Shaping a nanobody against a bacterial YkgJ family protein

Our starting design is a 114-residue nanobody that meets its target, a bacterial YkgJ family cysteine cluster protein, with both its binding loops and its framework. Every structure and binding effect described here is computed, and none has been measured.

Target sequence: MPPPRPPTDAPSESPPREWFDEPDRDTGETGLRFGCTLCGNCCSGPPGYVLFTEAEGRAIAGRLGITEAEFLERFTEDTHHGRSIIDIDTGRGYDCVFLDRTTMPGKAVCSIYEDRPEQCRTWPFWNKLLRSRDDWVRAKATCPGLDQGRHYTPVEIRVIRSGGTPDD

Starting nanobody sequence: QVQLVESGGGLVQAGGSLRLSCAASGSVSYIFTMGWYRQAPGKQRELVAAIRFDDTINYADSVKGRFTLSRDNAKNTVYLQMNSLKPEDTAVYYCNVDSRREYWGQGTQVTVSS

A model of the two together, with the target as the first chain:
Amino acid sequence: MPPPRPPTDAPSESPPREWFDEPDRDTGETGLRFGCTLCGNCCSGPPGYVLFTEAEGRAIAGRLGITEAEFLERFTEDTHHGRSIIDIDTGRGYDCVFLDRTTMPGKAVCSIYEDRPEQCRTWPFWNKLLRSRDDWVRAKATCPGLDQGRHYTPVEIRVIRSGGTPDD
Amino acid sequence: QVQLVESGGGLVQAGGSLRLSCAASGSVSYIFTMGWYRQAPGKQRELVAAIRFDDTINYADSVKGRFTLSRDNAKNTVYLQMNSLKPEDTAVYYCNVDSRREYWGQGTQVTVSS
């Protein structure tokens, strides 16, 4: 019969304090702000993978007015990470095939915005960006919408980070 | 590995100008962003300006129109031209390079007297 574990000193149910749980020293707000500026930068860069579920693929195909088979053939490829939306080589980097730099002058928008895969919907509240304040601040080199726009509470941020939406 | 050499800081009167330089050396074959961040006493580090591989430049709102970031790709060097300096610009300025890893400079002090 193994010996009993010693009791913990305090309840572990208290929310863990992460850096964005603390009031910002400059603004006094907890949580973070974000609003998309339609810069397109998160949809461009080195080659990457945008994975999607079958349901997401059907929704995208529906938006495009094509069959699922046609969507898979024209806009996706198999990779060692799974089936991914394709990139377009721009000569200096890669753009997601759905990044539209022409319709809105001075802006770059996702042509399937409302049917984006969950991976794209959760930006910027990814584990990598939320790991530290410095990681969040460095992401502003790519995303000028950080620290602007809508306020997200720490609870909302954690829900989005785990793959949900704020209303889940 | 990458090393960053920063220069150009110092003391200047309000309204004056300074030009910061950051040269990346070593194995720097694939740089995604280069730029400048700053931290004032008692404040948190903030973005000043960064340039992406595609020449897109993102500036903090507080410096737009006053600061200009440029890059010399042949030298893997970025320059920050800081005009119309204000006392609020007083901070340590850090160069940052995002490649396969992140690299930080040691920081250079900029002090703007009123």
């Amino acid at each position: 019969m193994p010996p009993p574990r010693p009791p913990t000193d305090a309840p572990s149910e208290s929310p863990p304090r992460e850096w964005f749980d603390e009031p910002d020293r400059d603004t006094g707000e907890t949580g973070l702000r974000f609003g998309c500026t339609l810069c397109g930068n998160c949809c461009s860069g080195p080659p990457g993978y945008v994975l999607f579920t079958e349901a997401e693929g059907r929704a995208i195909a529906g938006r495009l007015g094509i069959t699922e088979a046609e969507f898979l053939e024209r806009f996706t490829e198999d990779t060692h990470h799974g089936r991914s939306i394709i990139d377009i080589d721009t000569g200096r980097g890669y753009d997601c095939v759905f990044l539209d730099r022409t319709t809105m002058p001075g802006k770059a928008v996702c042509s399937i915005y409302e049917d984006r895969p969950e991976q794209c919907r959760t930006w910027p509240f990814w584990n990598k960006l939320l790991r530290s304040r410095d990681d969040w601040v460095r992401a502003k080199a790519t995303c000028p919408g950080l620290d602007q726009g809508r306020h997200y509470t720490p609870v909302e941020i954690r829900v989005i980070r785990s793959g949900g939406t704020p209303d889940d | 590995q990458v090393q960053l050499v920063e220069s150009g800081g110092g003391l200047v009167q309000a309204g004056g100008s300074l030009r910061l330089s950051c040269a990346a050396s070593g194995s720097v074959s694939y740089i995604f962003t280069m730029g400048w961040y700053r931290q004032a006493p008692g404040k948190q580090r903030e973005l000043v300006a960064a340039i992406r591989f595609d020449d897109t430049i993102n500036y903090a709102d507080s410096v737009k129109g006053r600061f200009t970031l440029s890059r010399d790709n042949a030298k893997n060097t970025v320059y920050l031209q800081m005009n119309s300096l204000k006392p609020e610009d007083t901070a340590v300025y850090y160069c940052n390079v995002d490649s396969r890893r992140e690299y930080w400079g040691q920081g250079t002090q900029v002090t703007v007297s009123s």

Residues are numbered sequentially along each chain, with no antibody numbering scheme. The binder's framework residues Tyr37, Leu47 and Trp104 lie against a helical stretch of the target, covering Val137, Arg138 and Lys140, while the binder's Gln44 hydrogen bonds to the target's Asp24 and Arg133. Of the three binding loops, CDR1 touches the target's Pro46 and Ala141, CDR2 reaches the loops bearing Asn41 and Arg92, and CDR3 forms a salt bridge to Arg138. Each candidate is compared with the parent, meaning the best design so far, and its mutations are always in the binder.

Q: In CDR1, Phe32 rests against the target's Pro46. Does mutating phenylalanine 32 to tyrosine give an improvement in binding?

A: No, a large predicted regression. The candidate has no reliable placement on the target, so there are no new contacts to inspect. Tyrosine adds only a hydroxyl, and the contacts do not explain why that costs so much in this parent.

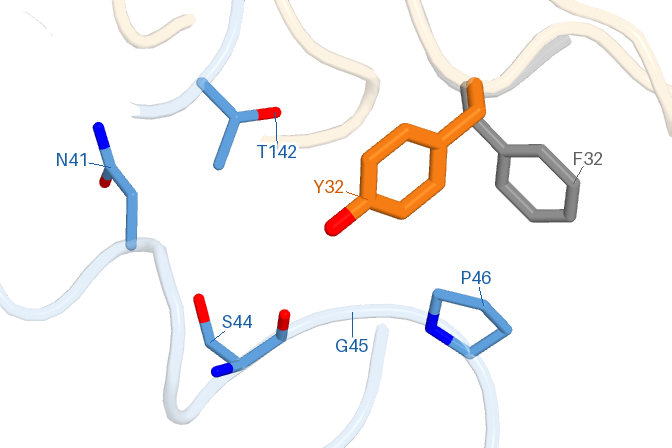
Phenylalanine 32 to tyrosine, overlaid on the parent's pose near the target's Gly45 and Pro46, with the old side chain gray, the new one orange and target residues blue. These views use one predicted model apiece and draw its polar contacts as dashes; the description keeps to bonds found in a majority of the models.

Q: Suppose we combine phenylalanine 32 to tyrosine with arginine 52 to phenylalanine. Besides Phe32's contact with Pro46, this involves CDR2's Arg52, which lies against the target's Asn41 and hydrogen bonds to Ser44 and Thr142. What happens to binding?

A: Predicted binding decreases sharply, again without a trustworthy pose. A phenyl ring cannot make arginine's hydrogen bonds, but Tyr32 was already costly alone, so we cannot divide the blame.

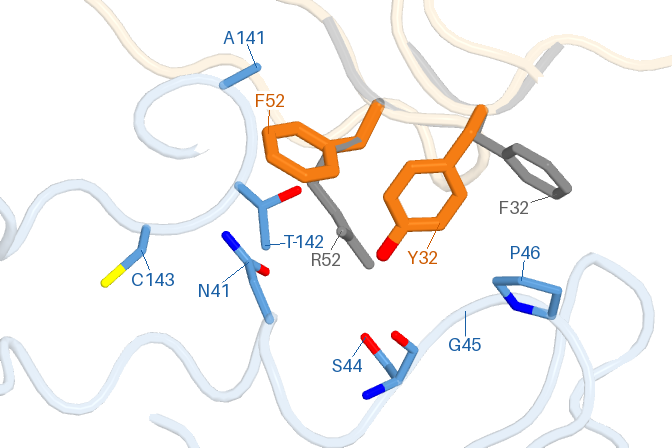
Arginine 52 to phenylalanine and phenylalanine 32 to tyrosine, overlaid on the parent's pose near the target's Asn41, Ser44, Pro46 and Thr142.

Q: In CDR2, Phe53 lies across the target's Gly45, Arg92 and Gly93, and Asp54 makes a backbone hydrogen bond to Arg92. Do phenylalanine 53 to leucine and aspartate 54 to serine improve complementarity?

A: No, modelled binding worsens greatly, and the complex cannot be placed with confidence. Glycines leave the target's backbone exposed, a surface that a flat ring may cover better than branched leucine. Serine also removes a negative charge near Arg92, so either mutation could matter.

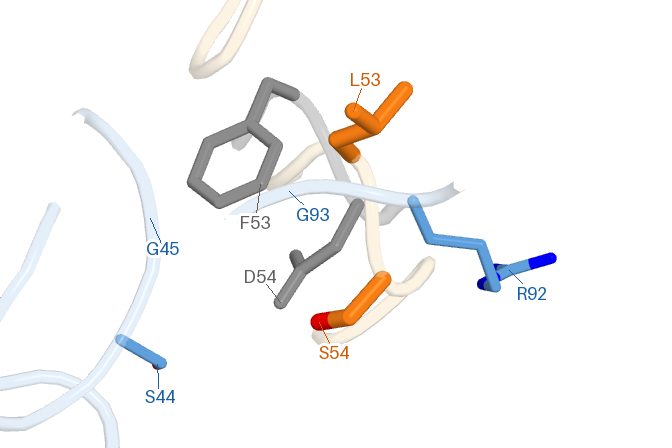
Phenylalanine 53 to leucine and aspartate 54 to serine, with the target's Ser44, Gly45, Arg92 and Gly93.

Q: Thr33 in CDR1 sits against the target's Ala141. Does threonine 33 to tryptophan make a tighter or a looser binder than the parent?

A: Looser, the prediction says, and no dependable pose emerges. The likely trouble is size: where a small threonine already reaches the target, a bulky indole may hold the two surfaces apart.

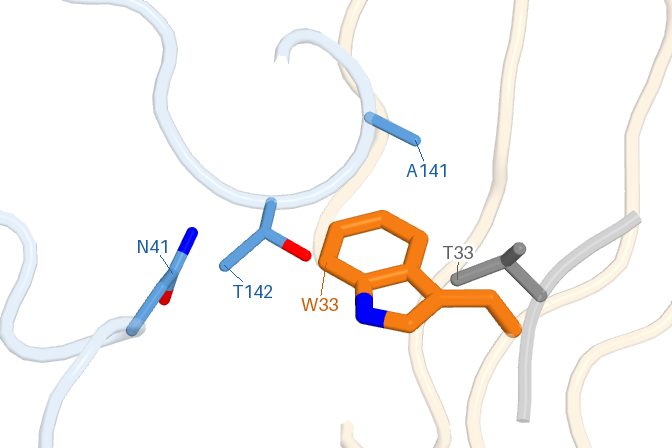
Threonine 33 to tryptophan, with the target's Asn41, Ala141 and Thr142.

Q: The binder's Arg101, in CDR3, has no lasting contact with the target. Is arginine 101 to serine an improvement?

A: Yes, a predicted improvement, and this candidate becomes the parent. Serine makes no consistent contact either, so the explanation is probably indirect. CDR3 faces the target's Arg138, and shedding a positive charge may ease repulsion there or let the loop settle differently.

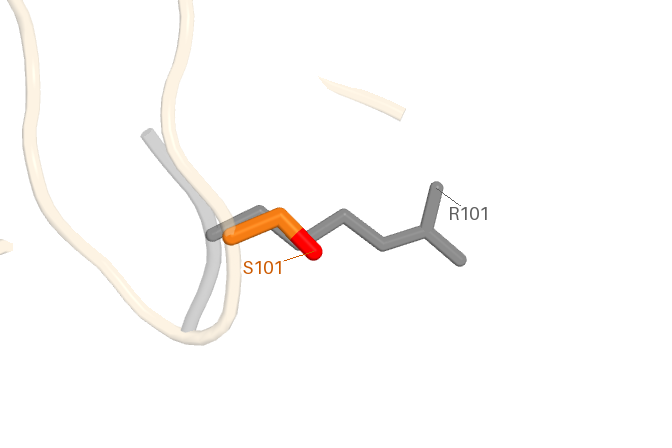
Arginine 101 to serine in the binder, with no target residue close enough to be drawn.

Q: Now take aspartate 55 to leucine, threonine 56 to aspartate and asparagine 58 to serine, all in CDR2. Asp55 forms a salt bridge with the target's Arg92, Thr56 grazes Asn41, and Asn58 hydrogen bonds to the backbone of Ala141. What happens to binding?

A: It falls steeply in the model, leaving no credible pose. Leucine cannot pair with Arg92, and serine may be too short to reach the target's backbone. The three mutations arrive together, so none can be singled out.

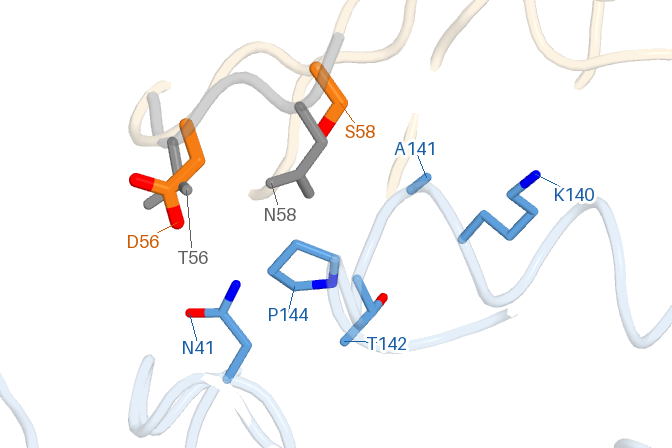
Asparagine 58 to serine and threonine 56 to aspartate, with the target's Asn41, Lys140, Ala141 and Pro144.

Q: Arg52 still touches the target's Asn41 and hydrogen bonds to Ser44 and Thr142. Does arginine 52 to phenylalanine, on its own, improve the fit?

A: No, predicted binding is far worse, and the binder's position becomes uncertain. This time the mutation is isolated. In this parent, the ring apparently offers too little in exchange for the polar contacts and charge it removes.

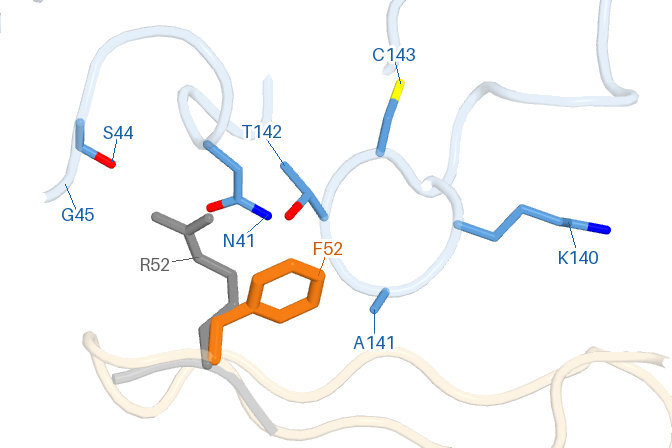
Arginine 52 to phenylalanine, overlaid on the parent's pose near the target's Asn41, Ser44 and Thr142.

Q: Consider phenylalanine 32 to tyrosine together with asparagine 96 to aspartate. Phe32 rests on the target's Pro46, and Asn96, at the base of CDR3, only brushes Arg138. Tighter or looser?

A: Tighter by prediction, and both mutations pass into the new parent. Tyr32 covers Gly45 as well as Pro46, and Asp96 lies against Arg138 and forms a salt bridge with it. Elsewhere, the binder's Trp104 gains packing and a hydrogen bond with the target's Asp134, and Asn58 moves its hydrogen bond from the backbone of Ala141 to that of Lys140. The binder's Glu102 no longer packs against Arg138 or sits near the like-charged Asp135.

The new salt bridge is an attractive explanation, since Tyr32 alone fared badly. That test preceded Ser101, however, so Asp96 cannot take sole credit.

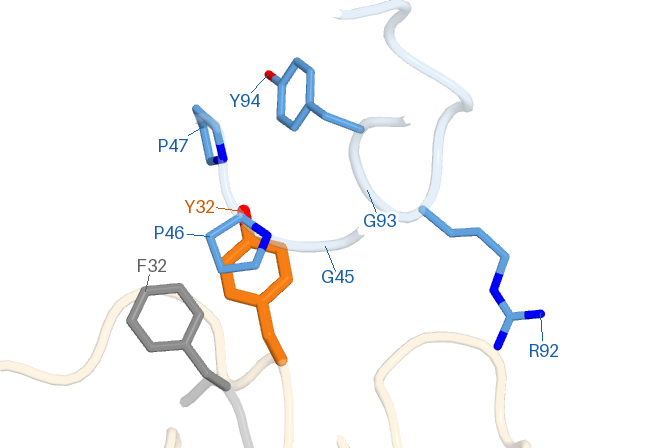
Phenylalanine 32 to tyrosine, with the target's Gly45, Pro46, Pro47 and Gly93.

Q: Phe53 covers the target's Gly45, Arg92 and Gly93 and makes a backbone hydrogen bond to Arg92, which also pairs with Asp55. Do phenylalanine 53 to leucine and aspartate 55 to glutamate represent an improvement?

A: No, the computation shows a severe regression, with no convincing pose. Glutamate keeps the charge but adds length, which might misalign the salt bridge. Leu53 has now appeared in two poor candidates, suggesting that the ring matters, though neither isolates it.

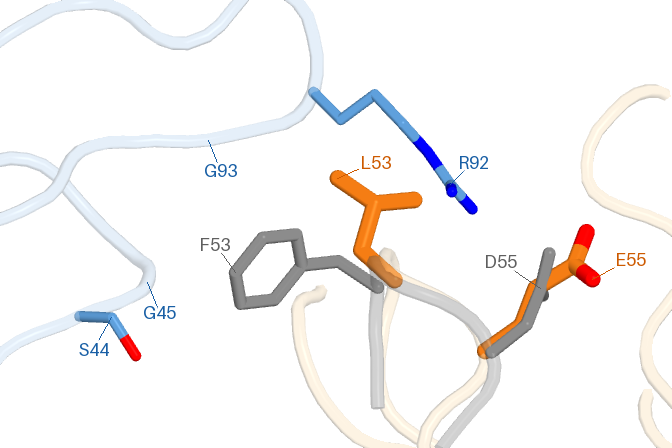
Phenylalanine 53 to leucine and aspartate 55 to glutamate, overlaid on the parent's pose near the target's Gly45, Arg92 and Gly93.

Q: Say we introduce aspartate 55 to glycine and serine 101 to arginine. Asp55 pairs with the target's Arg92, and in this parent Ser101 makes a backbone hydrogen bond to Arg138. How does binding respond?

A: Computed binding drops a long way. Neither new residue holds a contact with the target, and the binder's Gly42 loses a backbone hydrogen bond to the target's Arg25. Removing a salt bridge and restoring a positive charge to CDR3 probably both count against it.

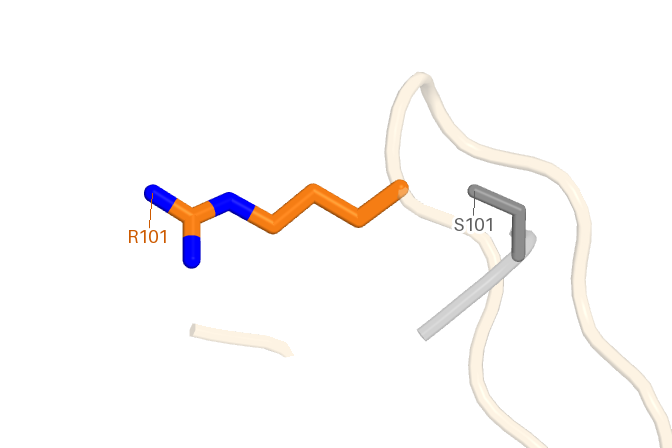
Serine 101 to arginine, with the parent overlaid on the new pose and no target residue near enough to be drawn.

Q: In the current parent, Arg52 lies against the target's Asn41 and hydrogen bonds to Asn41 and Ser44. Does arginine 52 to phenylalanine improve complementarity here?

A: No, binding is predicted to worsen considerably. The ring settles against Asn41 and Ala141, but arginine's hydrogen bonds are gone, as is the bond from the binder's Gly42 to the target's Arg25. In this setting, the new packing seems not to repay those losses.

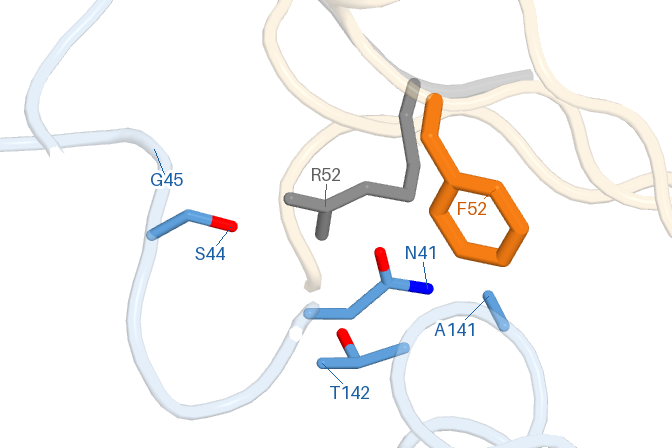
Arginine 52 to phenylalanine, with the target's Asn41, Ser44, Ala141 and Thr142.

Q: What about arginine 52 to phenylalanine with aspartate 54 to threonine and aspartate 98 to asparagine? Arg52 bonds to the target's Asn41 and Ser44, Asp54 just skims Arg92, and Asp98 in CDR3 has no stable contact. Is this candidate tighter or looser?

A: Tighter in the model, and all three mutations are carried forward. Phe52 now lies against Asn41, Ser44 and Thr142. Thr54 lightly touches the target's Asn41, Arg92 and Arg101, while Asn98 still holds no contact. In CDR1, Tyr30 gains packing against the target's Gly91 and Tyr94.

Phe52 alone was unfavorable in this very parent, so one or both companions must make the difference. Perhaps removing acidic side chains offsets the lost arginine charge, or lets the loops seat the ring better.

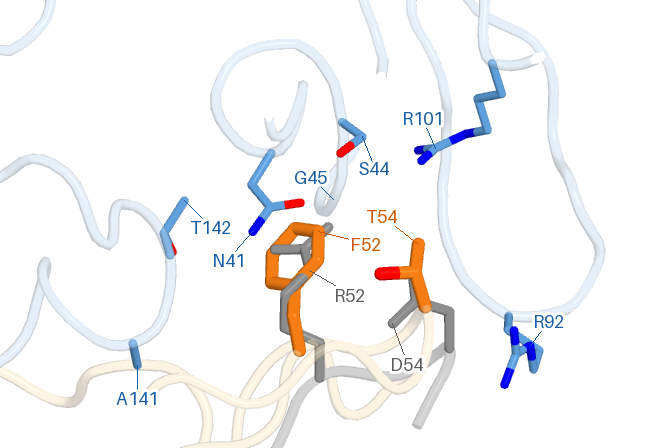
Arginine 52 to phenylalanine and aspartate 54 to threonine, with the target's Asn41, Ser44, Arg92, Arg101 and Thr142.

Q: Tyr30 hydrogen bonds to the target's Asp89 and lies against Gly91, Arg92 and Tyr94. Asp55 pairs with Arg92, and Tyr103 in CDR3 grazes Arg138. Is a candidate with tyrosine 30 to leucine, aspartate 55 to valine and tyrosine 103 to lysine an improvement?

A: No, a major predicted regression, with no well-defined pose. Each mutation has a plausible cost: leucine lacks the hydroxyl and ring, valine lacks the charge, and lysine brings a positive charge toward Arg138.

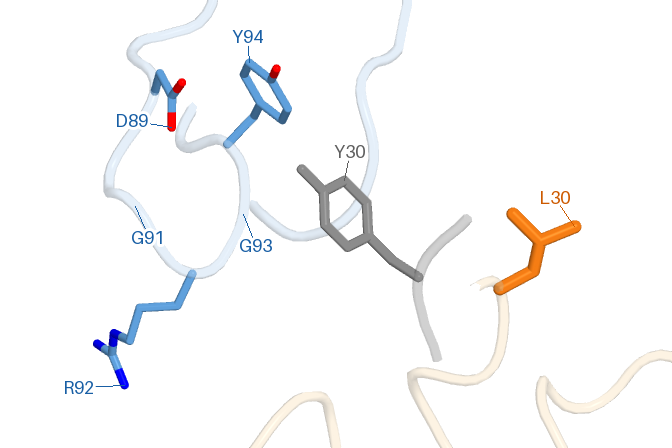
Tyrosine 30 to leucine, with the target's Asp89, Gly91, Arg92 and Tyr94.

Q: Suppose we make tyrosine 30 to tryptophan and aspartate 96 to methionine. Tyr30 contacts the target's Asp89, Gly91, Arg92 and Tyr94, and Asp96 forms its salt bridge with Arg138. What happens to binding?

A: Expected binding decreases greatly. Trp30 keeps only the contact with Arg92, and Met96 merely brushes Ala141. The binder's Glu102 picks up a salt bridge to Arg138, and its Tyr37 and Leu47 gain contact with Ala141. However, its Gln44 loses the target's Asp24 and Arg25, and its Arg45 loses a backbone hydrogen bond to Arg133. Two specific polar contacts have been traded for hydrophobic bulk, which seems to unsettle the framework too.

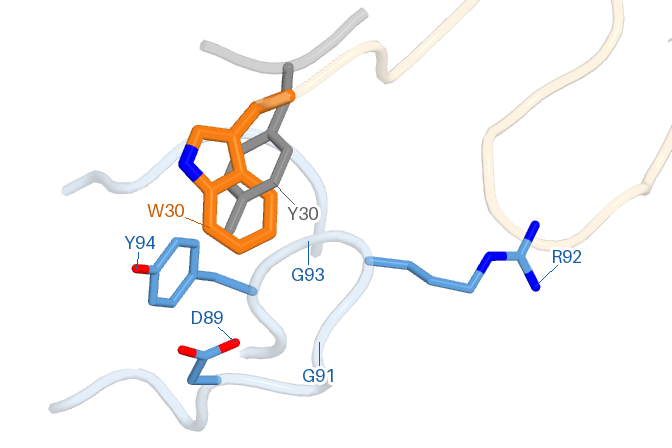
Tyrosine 30 to tryptophan, with the target's Asp89, Gly91, Arg92 and Tyr94.

Q: Phe52 lies against the target's Asn41, Ser44 and Thr142, and Ser101 now only grazes Arg138. Do phenylalanine 52 to leucine and serine 101 to lysine improve the fit?

A: No, modelled binding is much worse, and the binder shifts on the target. Leu52 reaches only Asn41, and Lys101 makes no lasting contact. The binder's Tyr30 loses its packing on Gly91 and Arg92, and Thr33 leaves Ala141. Leucine may underfill the site, while lysine restores a positive charge at a position where arginine was also unfavorable.

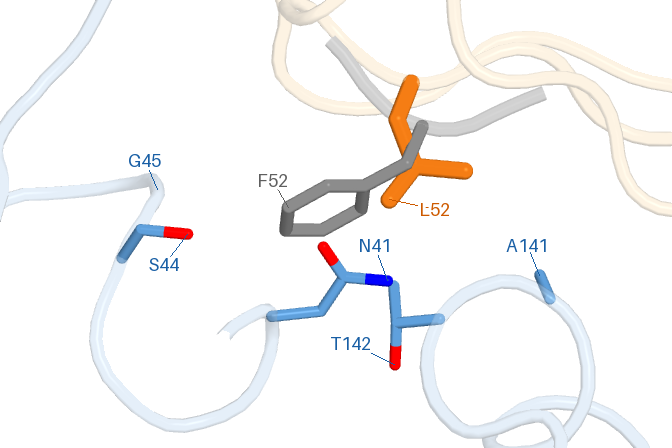
Phenylalanine 52 to leucine, with the target's Asn41, Ser44, Ala141 and Thr142.

The best design overall therefore carries Tyr32, Phe52, Thr54, Asp96, Asn98 and Ser101. It is predicted to bind far better than the starting design, with a confidently modelled interface.

Final nanobody sequence: QVQLVESGGGLVQAGGSLRLSCAASGSVSYIYTMGWYRQAPGKQRELVAAIFFTDTINYADSVKGRFTLSRDNAKNTVYLQMNSLKPEDTAVYYCDVNSRSEYWGQGTQVTVSS

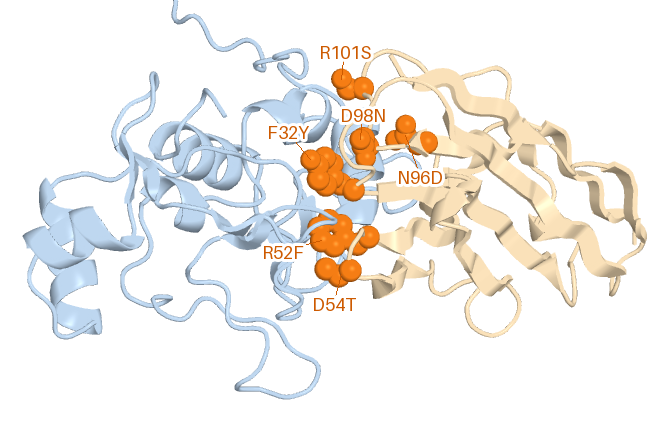
The whole final complex, with the target pale blue, the binder pale orange and the side chains that differ from the start as orange spheres.

What, then, does this target want from a binder? The predictions favor acidic partners for two of its arginines: Asp55 for Arg92 and Asp96 for Arg138. They also favor aromatic rings along its glycine-containing loops, with Tyr30 against Gly91 and Tyr94 and bonded to Asp89, Tyr32 over Gly45 and Pro46, and Phe53 across Gly45, Arg92 and Gly93. Along the target's helical stretch, the favored design keeps a small Thr33 against Ala141 and framework contacts from Tyr37, Gln44, Arg45, Leu47 and Trp104, with Asn58 bonded to the backbone of Lys140.

The predictions argue against tryptophan at binder position 33 and a positive side chain at 101. They also disfavor replacing Tyr30, Phe53, Asp55 or Asp96, although those replacements were tested only in combinations. Finally, context matters: Tyr32 is favored only alongside Asp96 and Ser101, and Phe52 only alongside Thr54 and Asn98, so each is best kept with its companions.